Interviewer: Which surface does this minibinder cover on its target, a DUF4145 domain-containing protein from Pseudomonas?

The target sequence is MFDPEDIDPDYISFLWSVYHCRQSPSAEEYLDFARQDLTDGNTPRHLINALSNAKRALHMRMEDVCLGFGAVSLKRLRNFHALSEYLKKCGLPSLSVLEKLNKARNDTEHDFTVPEQEMVEIYIDVAHLFLSATDRWSGRHPCDIEIDHKNEAGDRWLREVNFHWRKGSVTLKINGKDSQRYEYPHSVTYTNKDPEFFKWVTFATKHSI

The starting binder is MSLEEYIEEYKEGTKALDRGIKFFKKKLEENTGNKKWYKLMIEELEEFKKEINEQTEQVIKKYEK

Folding the sequences together gives this model.
């Protein structure tokens, strides 16, 4: 069976699909609001608003990226931890640091907690880097990997990989050497319930730069 | 965004992460509060910084290729 680790990334090419980016304000604009809130002052109101805007920016980007890489729906990704775990499976930077910040705040205070300015600044900085790290998939995603046939060896080879992001699946198209065998070409499909799906997604996020 | 702009944003972001790490290290030196949590936050910030650095190096390599 073909594994992403067996593919030489120097002998592939990506085809990209484009989709319309949606909202105004964007995730970037909400993060700018957070920075503006801190520039305007450091009163409880400014700190609360800054954190809220930064969380909104991050949440929007996390949801967009999860859906863009095959989550299909957010029904099983109802909280920050679930979103962060999905992103991690896709080979994207871990947001564990923000989980720890969120948990500490929740554990120490319920409603109307005034966050410490240094914690707000850290949240904004991590969110900023995450937005930067995922910017290349804002509005487009890799949809196909084409593999150079010149590297074919043995009786069968992987010809291409097709991502069906809206269905949460990936299909491997496999060619065979013997034209008399009706089992070639054939395909293998993995869904986002299979570990193999995430191995291929991770390959795509690592190499589709 | 140009490659130069990308690198500059990366440098500013990592300086910000270094400030956060320094903040928690100072909290450990003050020997007050939840030391276990401060150590965890330092570890988490260092790991995030490492992941961002690795991704950034891949982007730079792609542009230079």
């Amino acid at each position: 069976m073909f594994d992403p680790e067996d593919i030489d990334p120097d002998y592939i090419s990506f085809l990209w699909s484009v989709y319309h980016c949606r909202q105004s304000p964007s995730a970037e604009e909400y993060l700018d609001f957070a920075r503006q809130d801190l520039t305007d002052g450091n009163t409880p109101r400014h700190l609360i608003n800054a954190l809220s805007n930064a969380k909104r920016a991050l949440h929007m980007r996390m949801e967009d990226v999860c859906l863009g890489f095959g989550a299909v729906s957010l029904k099983r990704l109802r909280n920050f931890h679930a979103l962060s775990e999905y992103l991690k499976k896709c080979g994207l930077p871990s947001l564990s640091v923000l989980e720890k910040l969120n948990k500490a705040r929740n554990d120490t205070e319920h409603d109307f907690t005034v966050p410490e300015q240094e914690m707000v600044e850290i949240y904004i900085d991590v969110a900023h880097l995450f937005l930067s790290a995922t910017d290349r998939w804002s509005g487009r995603h890799p949809c196909d990997i084409e593999i150079d046939h010149k590297n074919e060896a043995g009786d069968r080879w992987l010809r291409e990989v097709n991502f069906h992001w809206r269905k949460g699946s990936v299909t491997l198209k496999i060619n065979g050497k013997d034209s008399q065998r009706y089992e070639y070409p054939h395909s293998v499909t993995y869904t986002n319930k299979d570990p193999e799906f995430f191995k291929w997604v991770t390959f795509a996020t690592k190499h589709s730069i | 965004m140009s490659l130069e702009e990308y690198i500059e944003e990366y440098k500013e972001g990592t300086k910000a992460l270094d400030r956060g790490i320094k903040f928690f290290k100072k909290k450990l030196e003050e020997n007050t509060g939840n030391k276990k949590w401060y150590k965890l936050m330092i570890e988490e910030l260092e790991e995030f910084k490492k992941e961002i650095n690795e991704q950034t190096e891949q982007v730079i390599k792609k542009y230079e290729k």

Designer: Its two helices lie across a mostly helical face. The target offers hydrophobic V97, L101, M119, I122, V126 and L129, bordered by polar residues such as S96, K100 and E118. Every structure and binding effect here is computed by a predictive model rather than measured.

Interviewer: Take the binder substitution L40->Y. In helix 2, L40 rests against target K100.

Designer: Predicted affinity is lower. Tyrosine finds no stable partner, so leucine probably fits the lysine's hydrocarbon stem better.

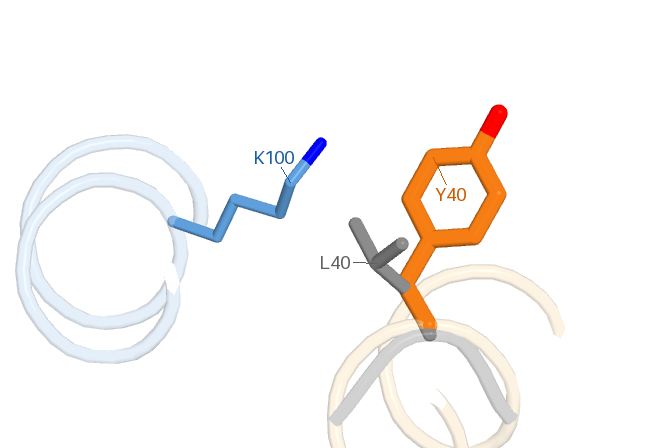
L40->Y beside target K100, with the old side chain gray, the new one orange and target residues blue. Each close-up shows one of several predicted models, with close polar atoms joined by dashes; the description keeps to bonds found in a majority of the models.

Interviewer: What about E44->Y/L45->E? Binder E44 hydrogen-bonds to target S96 and touches V97 and K100, while L45 meets V97.

Designer: Predicted affinity is far lower, and no reliable complex emerges. Added bulk or a charge against valine could be responsible.

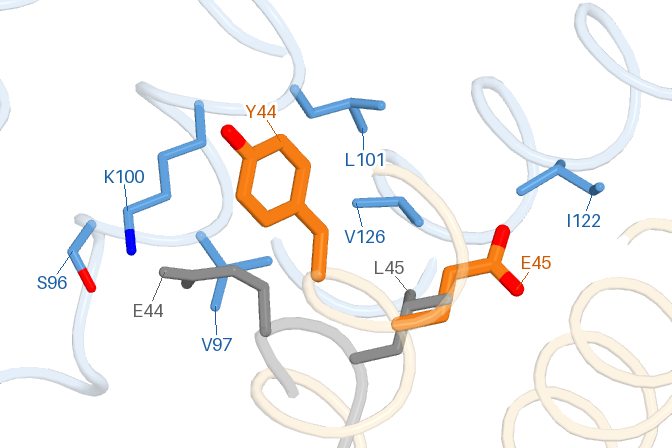
E44->Y/L45->E with target S96, V97 and K100.

Interviewer: And Q58->W, where helix 2 only grazes target K206?

Designer: That lowers predicted affinity. Tryptophan reaches target H207 and binder K62 pairs with target D10, but binder M41 loses target K100. The ring may shift the helix.

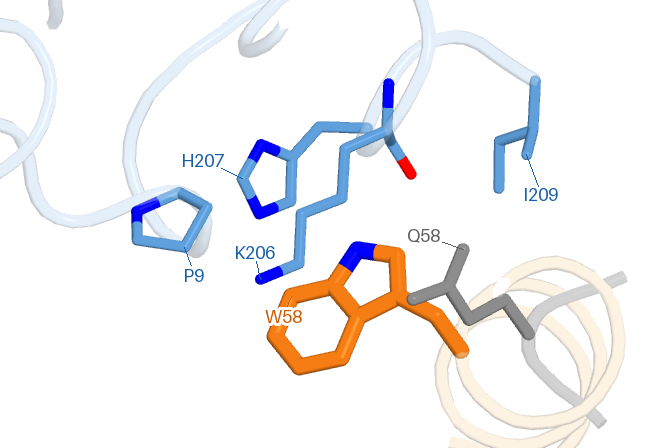
Q58->W near target K206 and H207.

Interviewer: L40->F/E44->Q changes two binder residues touching target K100, one also bonded to S96.

Designer: Predicted affinity is much lower, with no dependable binding arrangement to inspect. The two effects can't be separated.

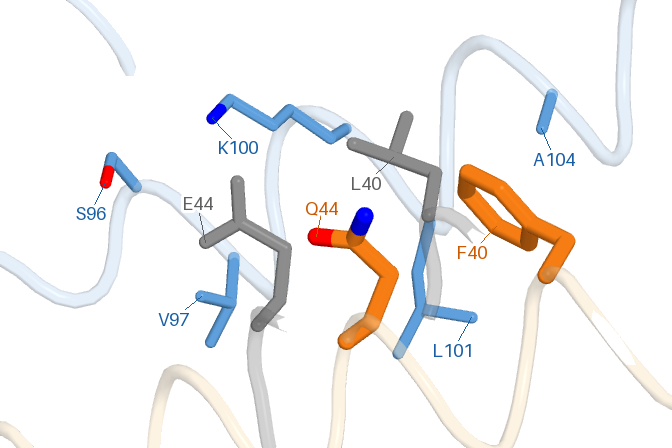
L40->F/E44->Q with target S96, V97 and K100.

Interviewer: In helix 1, E9->K reverses a charge that hydrogen-bonds to target S132.

Designer: Predicted affinity is essentially unchanged, so the parent sequence stays. K9 touches S132 and makes a backbone hydrogen bond with target H128, suggesting that charge matters little here.

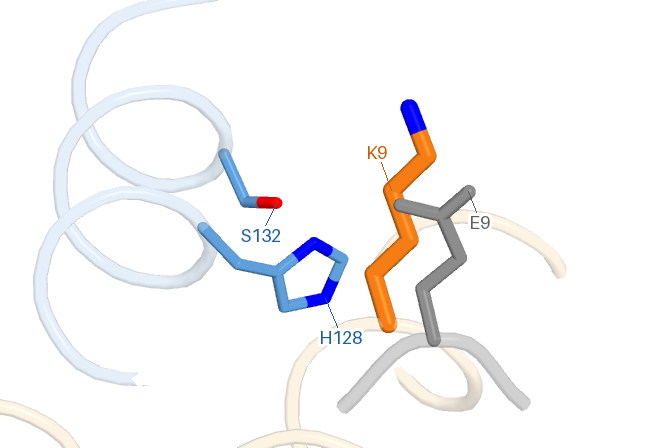
E9->K beside target H128 and S132.

Interviewer: How does E44->Y fare alone, replacing the glutamate against target S96, V97 and K100?

Designer: Predicted affinity is far lower, again without a credible complex. The ring is probably too bulky. It suffices to explain the earlier pair's result, leaving L45->E unresolved.

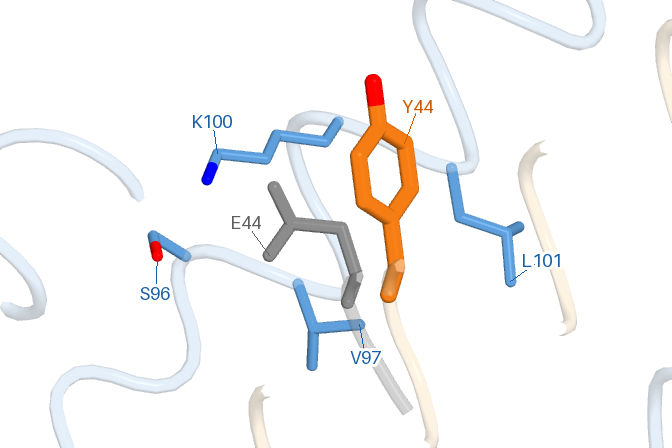
E44->Y with target S96, V97 and K100.

Interviewer: Consider F23->Y/W37->M. F23 in helix 1 touches target E118 and M119, and W37 in helix 2 covers target L101, A104 and M119.

Designer: This candidate has lower predicted affinity. Y23 keeps E118 and hydrogen-bonds to target E116, but M37 retains only A104. Lost hydrophobic coverage may outweigh the new bond.

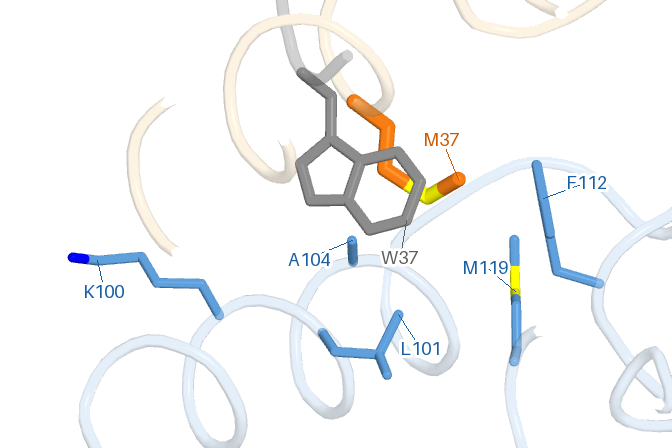
W37->M with target L101, A104 and M119.

Interviewer: K62->A shortens a helix 2 residue lying against target I209.

Designer: Predicted affinity is higher, making this the parent sequence. Alanine still touches I209, while binder M1 and E51 gain packing with target D135 and S94 respectively. A small, helix-friendly group may sit more comfortably beside isoleucine.

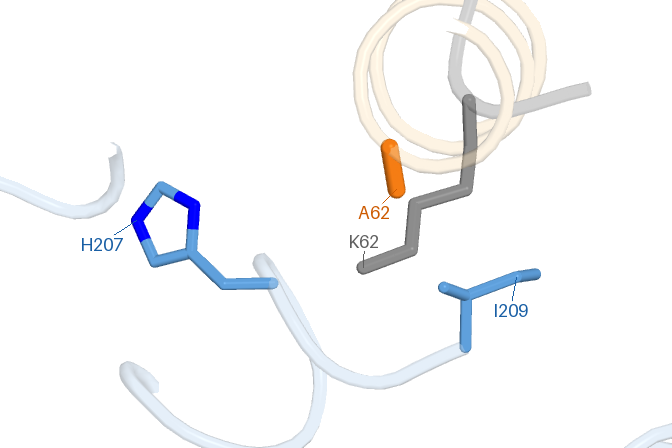
K62->A near target H207 and I209.

Interviewer: What about G13->W/Y63->M? G13 in helix 1 hardly reaches target L129, and binder Y63 touches target I209.

Designer: Lower predicted affinity results. W13 meets target R35, D125, H128 and L129, hydrogen-bonding to H128. However, M63 lets go of I209, binder E9 loses its H128 bond, and binder M1 leaves target D135. The new contacts apparently don't compensate.

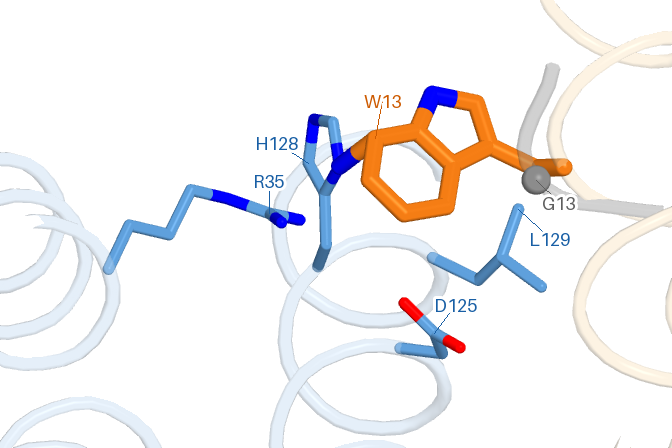
G13->W with target R35, D125, H128 and L129.

Interviewer: At the binder's tail, K65->R replaces a lysine that brushes target P9 and D10.

Designer: Predicted affinity is higher, and the substitution is kept. Arginine settles against both, and binder W37 gains target K100. The broad, positive guanidinium group plausibly suits the proline and aspartate.

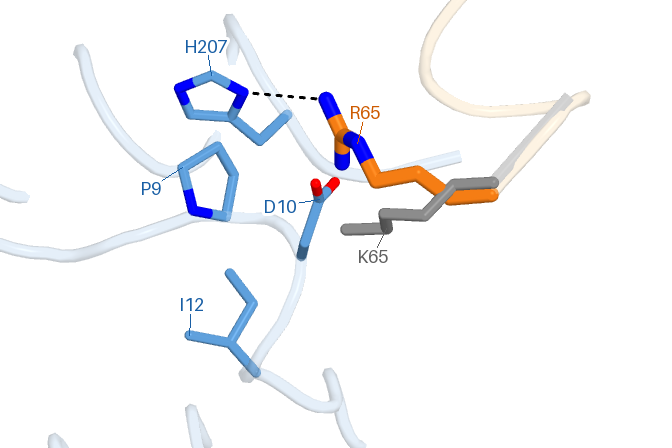
K65->R beside target P9 and D10.

Interviewer: Now F48->T/Y63->V. F48 in helix 2 covers target V126 and L129, and binder Y63 meets target I209.

Designer: Predicted affinity is far lower. V63 keeps I209, but T48 only skims target V97. Uncovering the hydrophobic center is the likelier cause, though it isn't isolated.

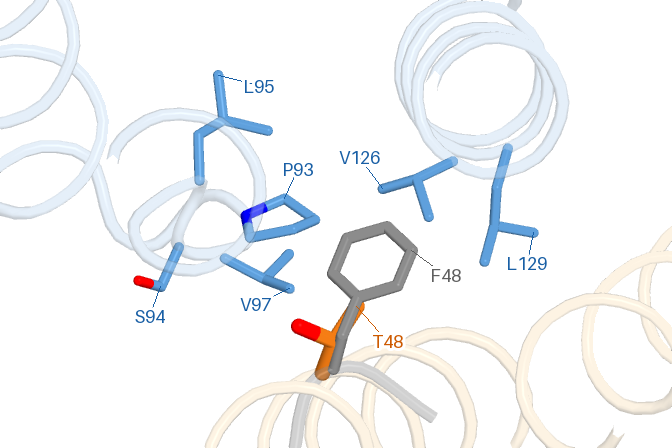
F48->T with target V97, V126 and L129.

Interviewer: And F24->A/V59->D? F24 in helix 1 lies on target M119 and I122, while V59 in helix 2 lightly touches target R136 and I209.

Designer: The result is much lower predicted affinity. D59 forms a salt bridge with R136, but A24 has no lasting contact and binder E44 loses target S96. An ion pair probably can't replace the aromatic packing.

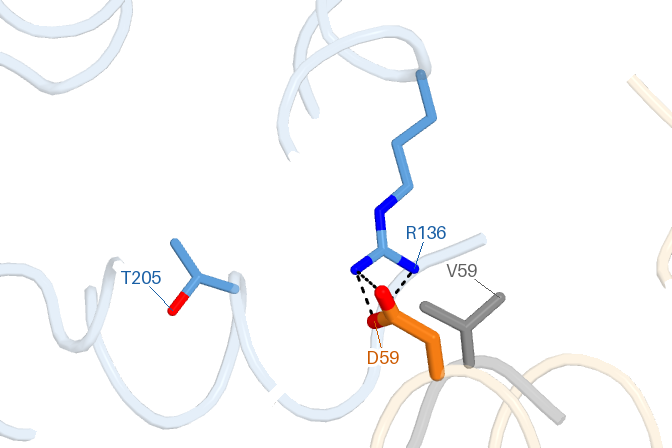
V59->D near target R136.

Interviewer: G13->L/Q58->L replaces a binder glycine just reaching target L129 and a glutamine against target K206.

Designer: Predicted affinity is lower. L13 touches target H128 and L129, and L58 keeps K206, but binder M1 loses target D135. That also happens with tryptophan at 13, hinting that bulk there displaces the start of helix 1.

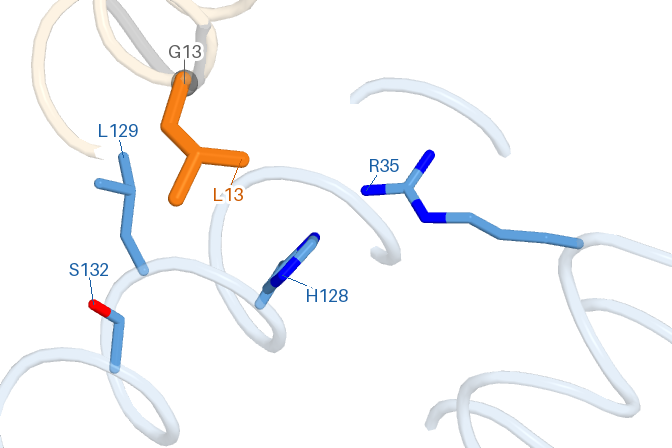
G13->L with target H128 and L129.

Interviewer: In helix 1, L17->F/F23->L swaps a leucine on target L129 and a phenylalanine on target E118 and M119.

Designer: For this candidate, predicted affinity is far lower. F17 spreads across target D125, V126 and L129, and L23 keeps only E118. Binder F24 loses M119, and binder W37 and L40 lose target K100. The ring at 17 may disturb how both helices sit.

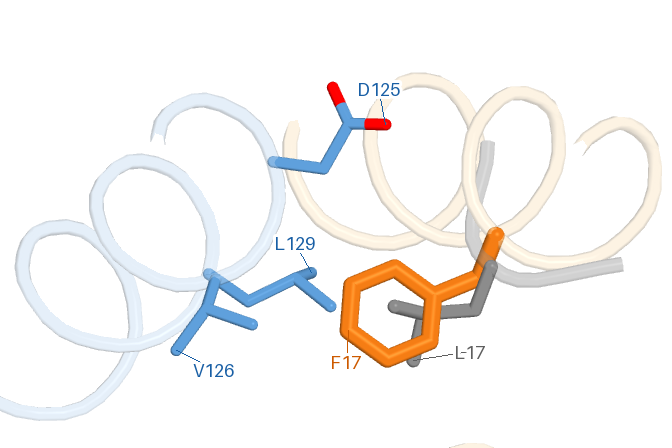
L17->F with target D125, V126 and L129.

Interviewer: F23->V/K27->R changes that same phenylalanine on E118 and M119, plus a helix 1 lysine with no regular partner.

Designer: Predicted affinity is higher, and both carry forward. V23 keeps E118, while R27 forms salt bridges with target E116 and E118. Charge pairing likely helps, perhaps with valine making room. Since position 23 can give up M119 here, suspicion for the previous loss leans further toward F17.

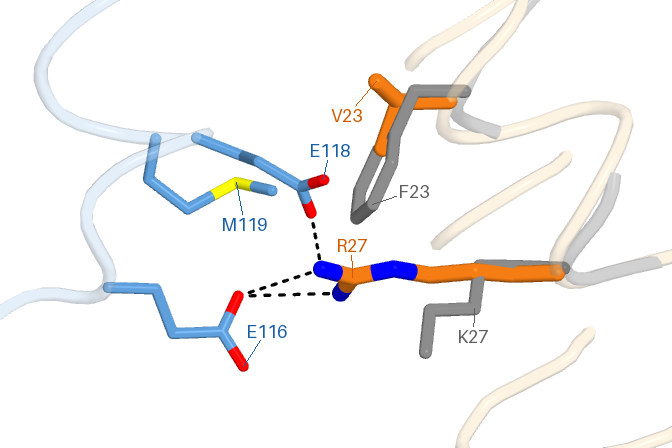
F23->V/K27->R with target E116, E118 and M119.

Interviewer: What about E44->P? Binder E44 now hydrogen-bonds to target S96 and the V97 backbone, and forms a salt bridge with K100.

Designer: Predicted affinity is about the same, so the parent sequence stands. Proline touches V97 and K100 without those bonds. That is surprising within a helix, and suggests that avoiding bulk matters more here than polar bonding.

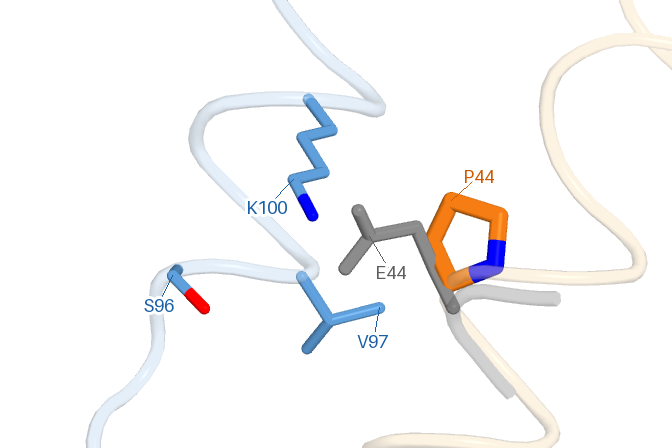
E44->P with target S96, V97 and K100.

Interviewer: Then L3->Y/F48->Y. Binder L3 has no consistent target contact, and F48 covers target V97, V126 and L129.

Designer: Predicted affinity is higher, and both are kept. Y3 stays off the interface. Y48 retains the packing, adds target L95 and hydrogen-bonds to the backbone of target V126 and F130. Its hydroxyl is the likely contributor, although neither substitution appears alone.

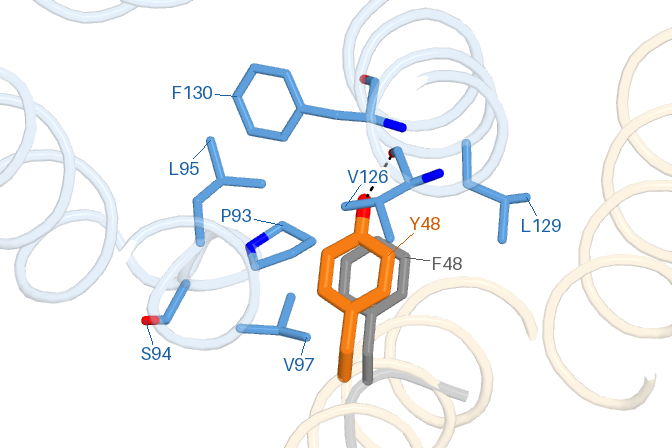
F48->Y with target L95, V97, V126, L129 and F130.

Interviewer: Which design is best overall?

Designer: That candidate, carrying L3->Y/F23->V/K27->R/F48->Y/K62->A/K65->R. Its modelled interface is confident, and its predicted affinity is far higher than at the start.

Its sequence is MSYEEYIEEYKEGTKALDRGIKVFKKRLEENTGNKKWYKLMIEELEEYKKEINEQTEQVIKAYER

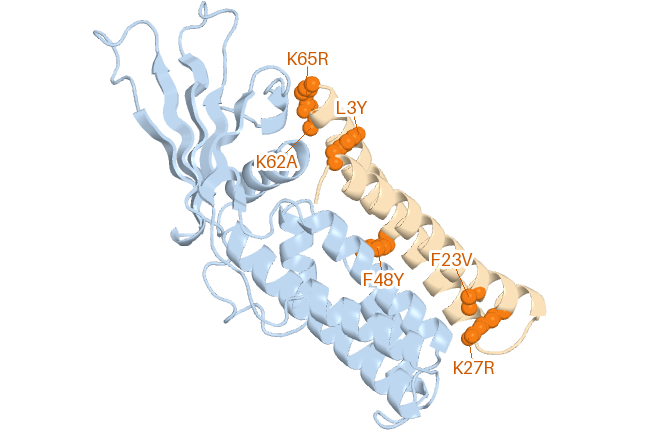
The final complex, with the target pale blue, the binder pale orange and substituted side chains as orange spheres.

Interviewer: What does this target want from a binder?

Designer: The predictions favor a hydrophobic center, with binder L17 and Y48 over target V126 and L129, F24 on target M119 and I122, and W37 on target L101 and A104. Position 48 seems to suit a ring with a hydrogen-bonding tip. Around the edge, they favor arginine at binder 27 facing target E116 and E118, arginine at 65 beside target D10, and alanine at 62 against target I209.

They argue against aromatic rings at binder 40 and 44 and tryptophan at 58. On evidence from paired substitutions, they also discourage enlarging 13 or 17 and shrinking 24, 37 or 48. New contacts often fail to raise predicted affinity when existing packing is lost.